# Design review: a minibinder for a Chryseobacterium toprim domain-containing protein

The target is a toprim domain-containing protein from Chryseobacterium, possibly a single domain of it.

Target sequence: MISIVQQIKKCSVSDALKYLSQFVDFYKAPVKKTIKEKSENYRIIKIQEIRHPALVDYLKSRKVLEQKDLVKEIHYQLGGKQGFGIGFQNNSKGFEIRNAYSKICLGKKDITLIQSEIKHTEIVLFEGFFDYLTFRNLEQDNTPSCDYLVLNSTAMFFKAEEILRGYDKILLFLDNDNNGVTLKTKIKNLYPNVEDCSLIFQDCKDLNEWWQLQNRFI

Starting binder sequence: MDDEPSSIMIFFLEILLRFLKRAMRAIKNVDDPEERRRLIKQAESLMKLIEMIIRRMERRRRRRRDED

The two are predicted to dock like this:
């Protein structure tokens, strides 16, 4: 960790340690444990554009910083403790929250359907919002040729079933783990025109992991 | 219309070709042998992936024609 920071920042060990200290709450806090304990009593403190250096660096590490405007910086209180992360809103106005150490949902779990003013006949299905950000990053300034549906969890697929019937073609960018493979098989059996695009990242868990590998050397 | 490749798969082919071109330029300019070796492996992986996608698109096109 420290050596990598030294290379990126072109700085001394002392400077690297000072840089890392601004992330102490992320690194040392048992945020993972708190997030696993549920989000029944939560409060949104602030919703803002991504500004915090830890979140900027996390988006950089996932190679999707250019898409920061598609997500928000959420500061929240959960179980008497304060936290913050990258927030992605779902259809029930809950938030999927991510940072380097944690993954939680604040509020009601739901899918996220993203449509433009132009009606599209094709839809792309993602498991998590970092894969959606990756896809949008690859699109750059091109006009979208599809709508987007982010499940936020494979367990939420039942909420997508009726929506997907409204499309002529469904393109799958689901993960290559056991849950993703099971869901791809189910979707191929439920709908007549399904294209499994996970070939693009067949040697990786997901689209974002594949994207990170492409950018490590470019 | 029925014979058209998926617009999303064509989009990804264009992106992969752009990445391959960038990797080839980087290989040409890098001095560090370890970095050059990694870039060569990346270029090889991109070429294999591009070939696989093209072969899949050709198989899908032939299947649709046979069904007609």
């Amino acid at each position: 960790m420290i050596s990598i920071v030294q290379q990126i920042k072109k700085c001394s060990v002392s400077d690297a340690l000072k840089y890392l200290s601004q992330f102490v709450d992320f690194y040392k806090a048992p945020v993972k444990k708190t997030i696993k304990e549920k989000s029944e009593n939560y409060r949104i403190i602030k919703i803002q554009e991504i500004r915090h250096p830890a979140l900027v660096d996390y988006l950089k590490s996932r190679k999707v910083l250019e898409q920061k405007d598609l997500v928000k910086e959420i500061h929240y209180q959960l179980g008497g403790k304060q936290g913050f992360g990258i927030g992605f809103q779902n259809n029930s106005k809950g938030f999927e929250i991510r940072n380097a150490y944690s993954k939680i949902c604040l509020g009601k779990k739901d899918i996220t359907l993203i449509q433009s003013e132009i009606k599209h006949t094709e839809i792309v299905l993602f498991e998590g919002f970092f894969d959606y950000l990756t896809f949008r990053n690859l699109e750059q300034d091109n006009t979208p040729s599809c709508d987007y549906l982010v499940l936020n969890s494979t367990a939420m697929f039942f909420k997508a079933e009726e929506i997907l019937r409204g499309y002529d073609k469904i393109l799958l960018f689901l993960d290559n783990d056991n849950n993703g493979v099971t869901l791809k098989t189910k979707i191929k059996n439920l709908y007549p025109n399904v294209e499994d695009c996970s070939l693009i990242f067949q040697d990786c868990k997901d689209l974002n992991e594949w994207w990170q590998l492409q950018n490590r050397f470019i | 219309m029925d014979d058209e490749p998926s617009s999303i798969m064509i989009f990804f082919l264009e992106i992969l070709l752009r990445f391959l071109k960038r990797a080839m330029r980087a290989i040409k300019n890098v001095d560090d042998p370890e970095e050059r070796r990694r870039l060569i492996k990346q270029a090889e992986s991109l070429m294999k992936l591009i070939e696989m996608i093209i072969r899949r698109m050709e198989r899908r096109r032939r299947r649709r024609r046979d069904e007609d």

All structures and binding outcomes here are computed predictions, untested by experiment.

## 1. R38P

The starting design is the first template. Its Arg38, in helix 2, rests against target Phe217, and this variant replaces it with proline. The edit is predicted to diminish binding. No reliable bound structure emerges, so the new contacts are unknown. Proline lacks the backbone NH needed for helical hydrogen bonding and may distort the helix that faces Phe217.

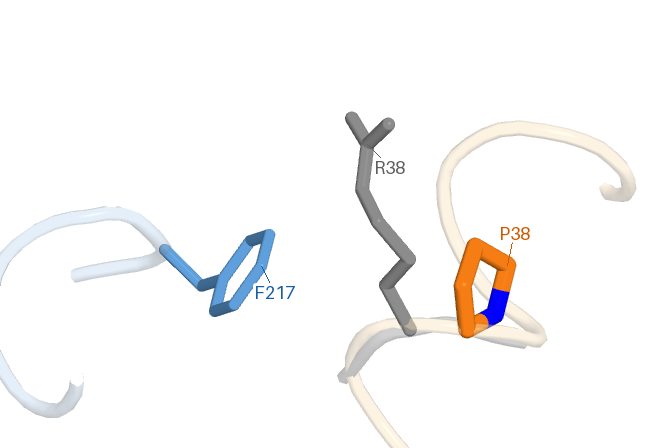
R38P overlaid on the template's pose beside target Phe217, with the old side chain in gray, the new one in orange and the target in blue. Here and below, any dashes link polar atoms that lie close in one sampled model; the text follows the consensus of the predictions, so the two can differ.

## 2. F11T

Phe11, in binder helix 1, lies against target Leu138 and Glu139. The calculation disfavors threonine here and cannot place the variant with confidence. A small, polar side chain probably covers this surface poorly, and threonine's branched shape is also less suited to a helix.

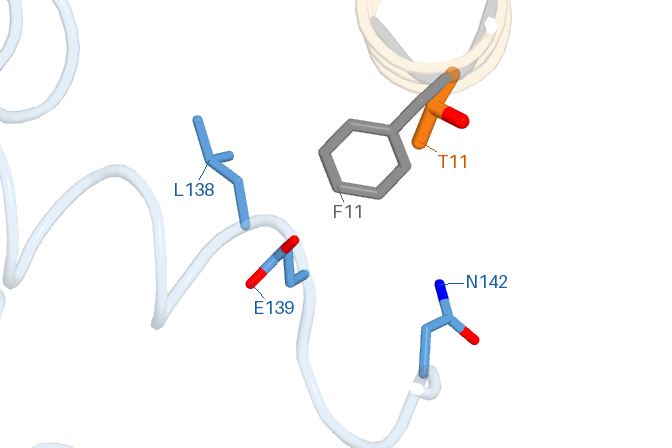
F11T with target Leu138, Glu139 and Asn142.

## 3. F19L+K48R

Binder Phe19, in helix 1, touches target Leu138 and Trp211, while binder Lys48, in helix 2, has no lasting contact with the target. Together the edits are predicted to boost binding, and this variant becomes the template.

The binder shifts, with Leu19 meeting target Trp211 and Gln214, and binder Arg60 no longer close to the similarly charged target Lys169. Arg48 stays off the interface. The smaller leucine may let helix 1 settle more comfortably, although neither edit is tested alone.

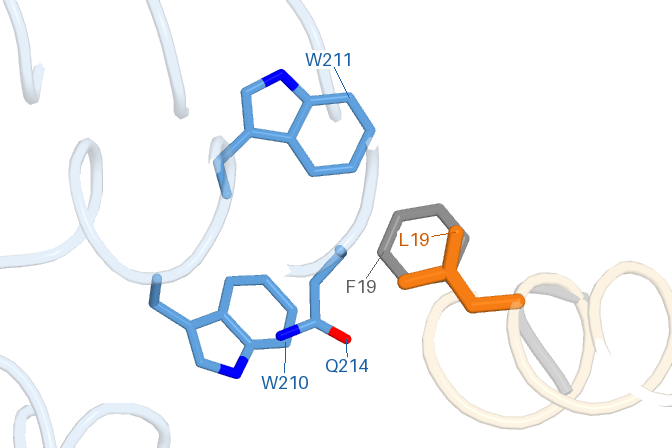
F19L with target Trp210, Trp211 and Gln214, the previous binder superimposed on the new pose.

## 4. E35I

Glu35, in binder helix 2, only grazes target Phe217. Isoleucine is favored by the calculation and joins the template.

The new side chain also makes only glancing contact with Phe217. Elsewhere, binder Met9 loses target Cys197 and Ile200, and binder Arg60 returns to the vicinity of target Lys169. These contacts do not explain the gain, though a nonpolar residue may be a better neighbor for an aromatic ring than a carboxylate is.

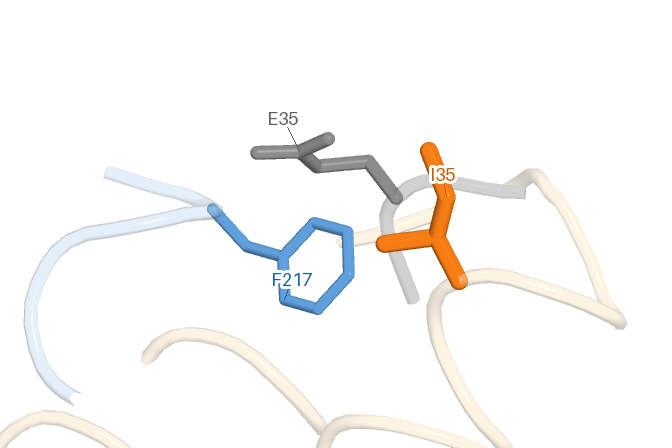
E35I beside target Phe217.

## 5. L19I+Q42L

In the template, Leu19 sits against target Trp210, Trp211 and Gln214. Gln42, in binder helix 2, hydrogen-bonds to both the backbone and the side chain of that same Gln214. This pair is predicted to diminish binding sharply, and it yields no dependable pose.

Leucine cannot supply the hydrogen bonds of glutamine's amide, and isoleucine branches nearer the backbone, which may spoil the fit against the tryptophans. Either edit or both could be responsible.

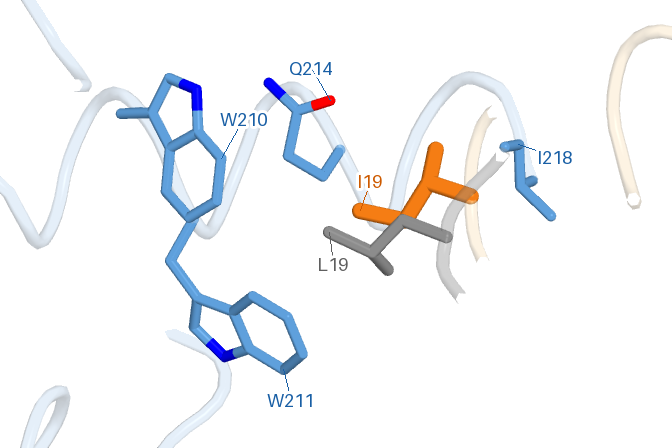
L19I among target Trp210, Trp211, Gln214 and Ile218.

## 6. D2P+M52L

Asp2, in the binder's N-terminal loop, has no regular partner on the target, and Met52, in helix 2, contacts target Leu199. Predicted binding is essentially unchanged, so the template stays as it is.

Pro2 remains free of the target, and Leu52 keeps the Leu199 contact. Leucine seems able to do the same nonpolar job as methionine, while a loop away from the interface can plausibly accommodate proline.

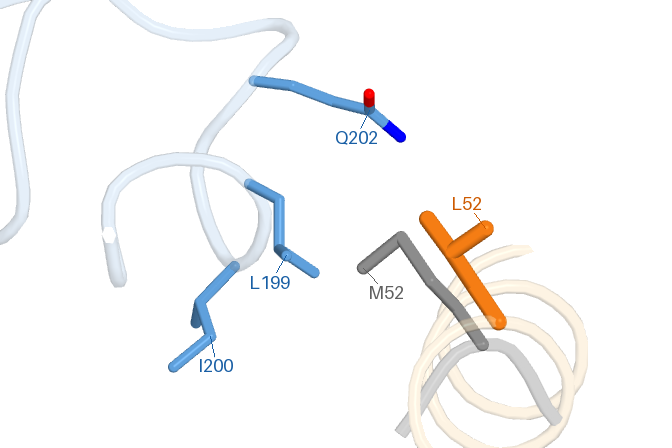
M52L near target Leu199, Ile200 and Gln202.

## 7. L49H

Leu49, in binder helix 2, makes a hydrophobic contact with target Ile200. Histidine is strongly disfavored, leaving the binder's placement uncertain. Its flat, polar ring is probably a poor substitute for leucine against an aliphatic side chain, where its nitrogens could be buried without hydrogen-bond partners.

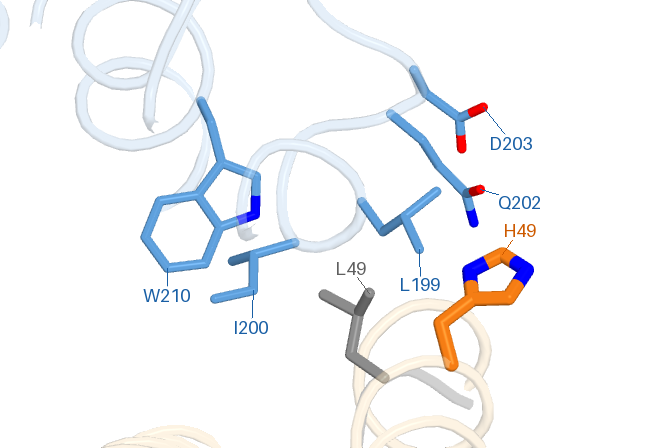
L49H overlaid on the template's pose, with target Leu199, Ile200, Gln202, Asp203 and Trp210.

## 8. L16Y+L46F

Two binder leucines become aromatic: Leu16 in helix 1, which leans on target Trp210, and Leu46 in helix 2, which just brushes target Gln214. The calculation predicts greatly diminished binding.

Tyr16 keeps Trp210, reaches target Ile200 and hydrogen-bonds to its backbone, while Phe46 presses against Gln214. However, binder Gln42 loses its bond to the Gln214 side chain, binder Leu49 loses Ile200, and binder Met9 loses target Glu195. The larger rings appear to gain their contacts by displacing more useful ones, though the blame cannot be divided between them.

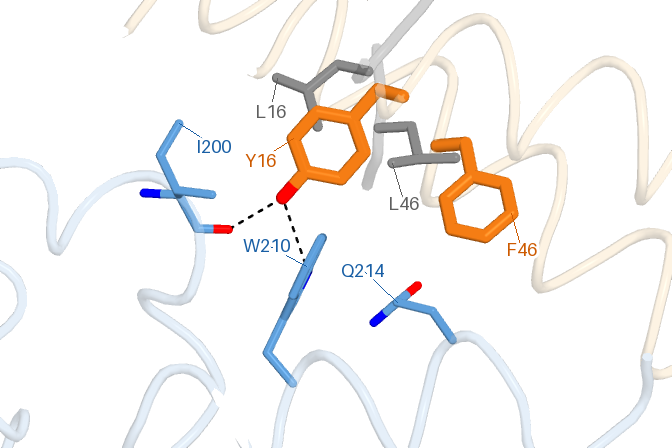
L16Y+L46F with target Ile200, Trp210 and Gln214.

## 9. F11L+I15V

Both edits shorten side chains in binder helix 1, where Phe11 now covers target Phe135, Leu138 and Glu139, and Ile15 touches Leu138. The calculation finds little difference, and neither edit is carried forward.

Leu11 retains Phe135 and Glu139, Val15 still reaches Leu138, and binder Ser7 gains a hydrogen bond to target Ser145. Set beside F11T, this suggests that position 11 needs a sizable hydrophobic group but not necessarily a ring.

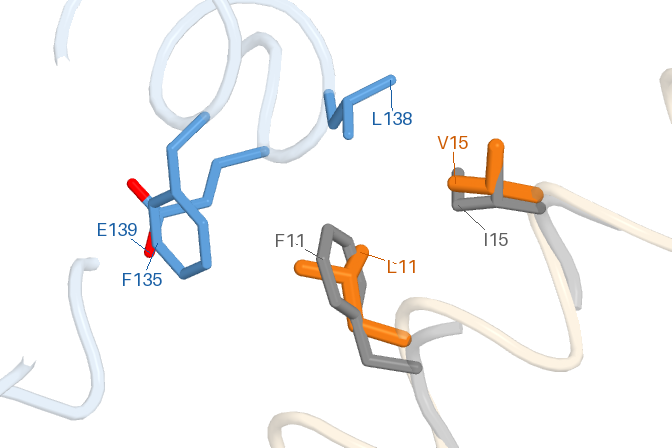
F11L+I15V with target Phe135, Leu138 and Glu139, the template superimposed on the variant's pose.

## 10. F12A

Phe12, in binder helix 1, nestles among target Phe135, Leu138, Phe173 and Ile200. Trimming it to alanine is predicted to diminish binding. Ala12 keeps only a marginal contact with Ile200, so the likely cost is unfilled space within this hydrophobic cluster.

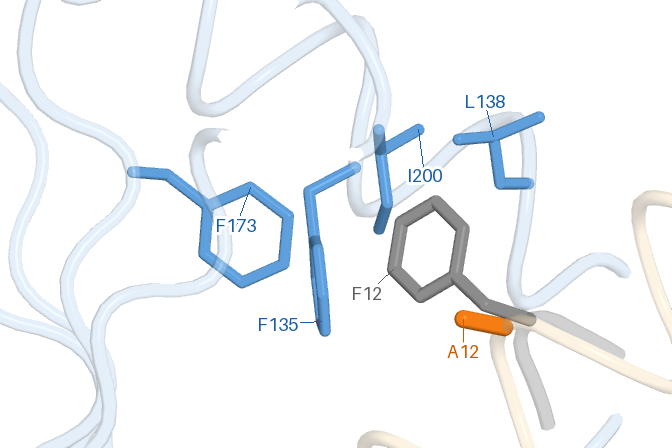
F12A among target Phe135, Leu138, Phe173 and Ile200.

## 11. M1E+L39V

Met1, at the binder's N-terminus, makes no persistent target contact, whereas Leu39, in helix 2, lies against target Phe217. The combination is heavily disfavored and gives no trustworthy model of the complex.

Valine is shorter and less helix-friendly than leucine, so poorer packing at Phe217 is a plausible cause. An effect of the added negative charge at the already acidic terminus cannot be excluded.

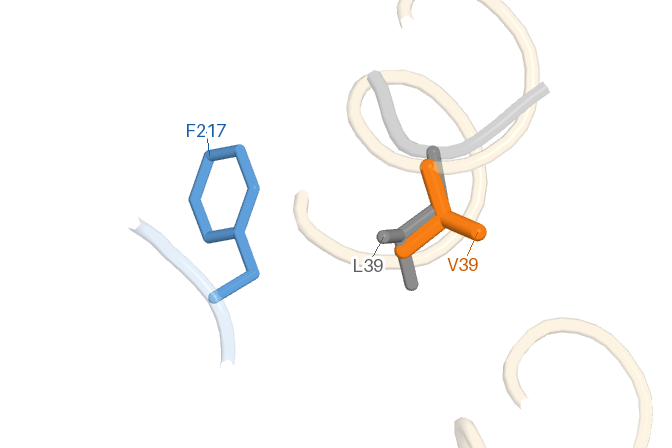
L39V overlaid on the template's pose beside target Phe217.

## 12. D2H+L49Y

This variant changes binder Asp2, which stays clear of the target, and Leu49, the partner of target Ile200. Binding is predicted to diminish greatly, and the pose is unresolved. Since position 2 accepts proline in variant 6 and histidine alone at 49 is damaging, the bulky tyrosine is the likelier cause.

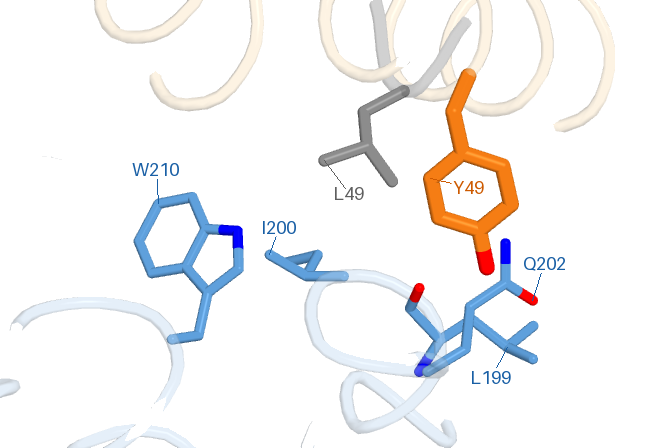
L49Y overlaid on the template's pose, with target Leu199, Ile200, Gln202 and Trp210.

## 13. M9I+Q42L

Met9, in binder helix 1, touches target Glu195, and binder Gln42 provides the hydrogen bonds to target Gln214. The calculation strongly disfavors the pair and finds no convincing bound arrangement.

Both variants containing Q42L thus fare badly, which points to the loss of those hydrogen bonds. Each also carries another edit, however, so the case remains circumstantial.

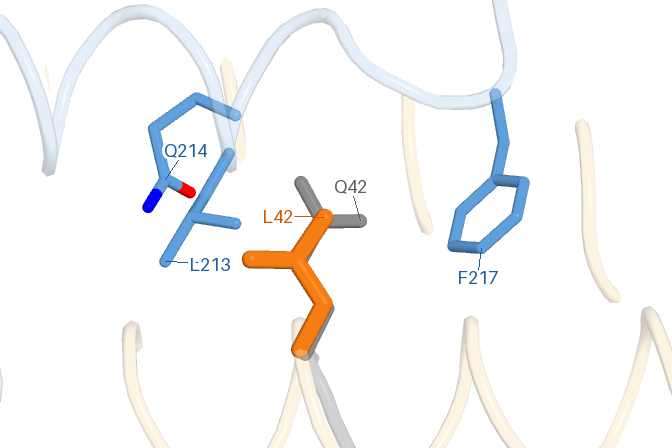
Q42L overlaid on the template's pose, with target Leu213, Gln214 and Phe217.

## 14. R38D+L49W

Binder Arg38 contacts target Phe217 and lies near the positive charge of target Arg216, while binder Leu49 contacts target Ile200. These edits are predicted to diminish binding by a wide margin, with no pose firm enough to inspect.

Aspartate might relieve the charge repulsion, but it offers Phe217 little surface. Tryptophan is also another ring at position 49 in a disfavored variant, consistent with a site that suits leucine's size and shape.

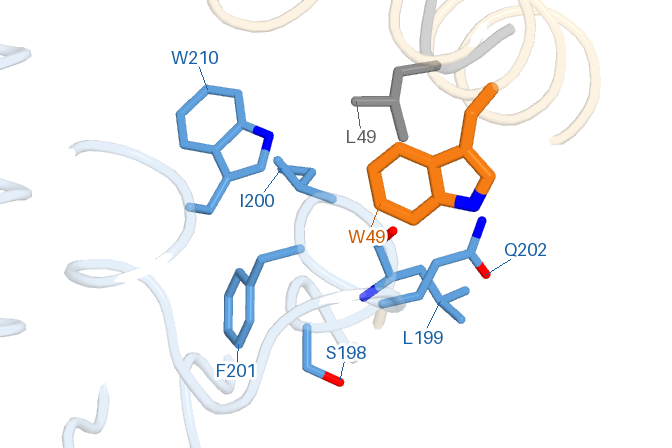
L49W overlaid on the template's pose, with target residues including Leu199, Ile200, Phe201 and Trp210.

## 15. E4G+S7R

Glu4, in the binder's N-terminal loop, has no stable target contact, and Ser7, in helix 1, only skims target Glu122 and Ser145. The calculation favors this variant, and both edits enter the template.

Arg7 forms a salt bridge with Glu122, while Gly4 stays unengaged. Binder Ile8 gains target Cys197, although binder Met9 and Phe12 lose target Glu195 and Phe135, respectively. The new charge pair is the most evident explanation, but removing Glu4 may also help.

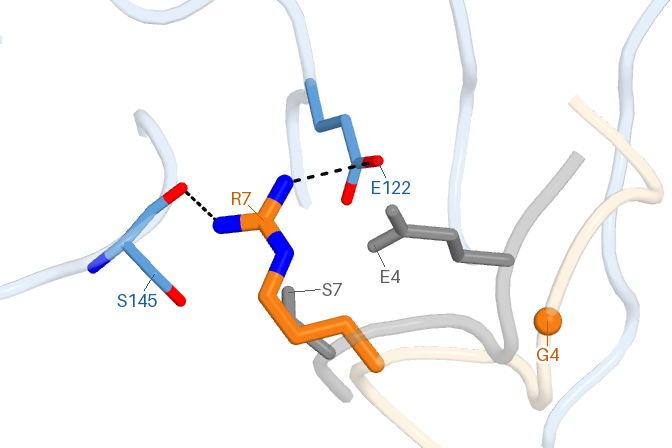
E4G+S7R with target Glu122 and Ser145.

## The final design and what the target wants

The best design is variant 15, which carries E4G+S7R+F19L+E35I+K48R and is strongly favored over the start, with a confidently predicted interface.

Final binder sequence: MDDGPSRIMIFFLEILLRLLKRAMRAIKNVDDPEIRRRLIKQAESLMRLIEMIIRRMERRRRRRRDED

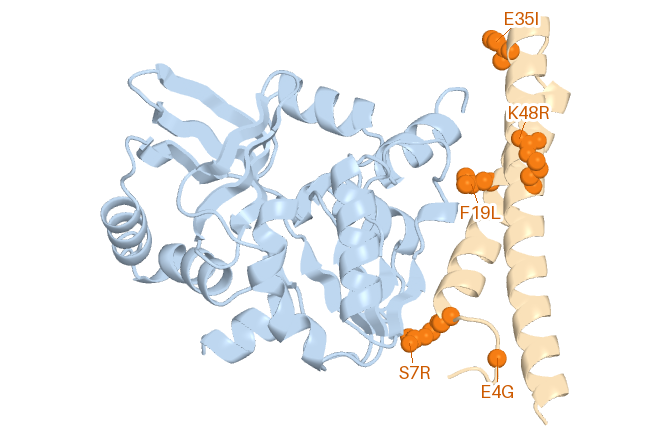
The final complex, with the target in pale blue, the binder in pale orange and side chains that differ from the start as orange spheres.

The predictions favor a hydrophobic face on binder helix 1. Ile8, Phe11, Phe12 and Ile15 cover the target patch around Phe135, Leu138 and Phe173. Position 12 appears to need bulk, whereas leucine at 11 and valine at 15 are tolerated together. Leucines at 16 and 19 suit the surface at target Trp210 and Trp211.

On helix 2, the calculation prefers leucine at 49 against target Ile200 and accepts methionine or leucine at 52 against target Leu199. It favors binder Ile35, Arg38 and Leu39 around target Phe217. Polar contacts worth preserving in the model are binder Gln42 with target Gln214 and binder Arg7 with target Glu122. Binder Ser6 also hydrogen-bonds to target Glu195, and binder Arg22 to target Gln214 and Asn215, though no variant tests either.

The predictions argue against proline at 38, threonine at 11, alanine at 12 and rings at 49. On the weaker evidence of paired edits, they also discourage removing the amide at 42, shortening Leu39, or enlarging positions 16 and 46 together.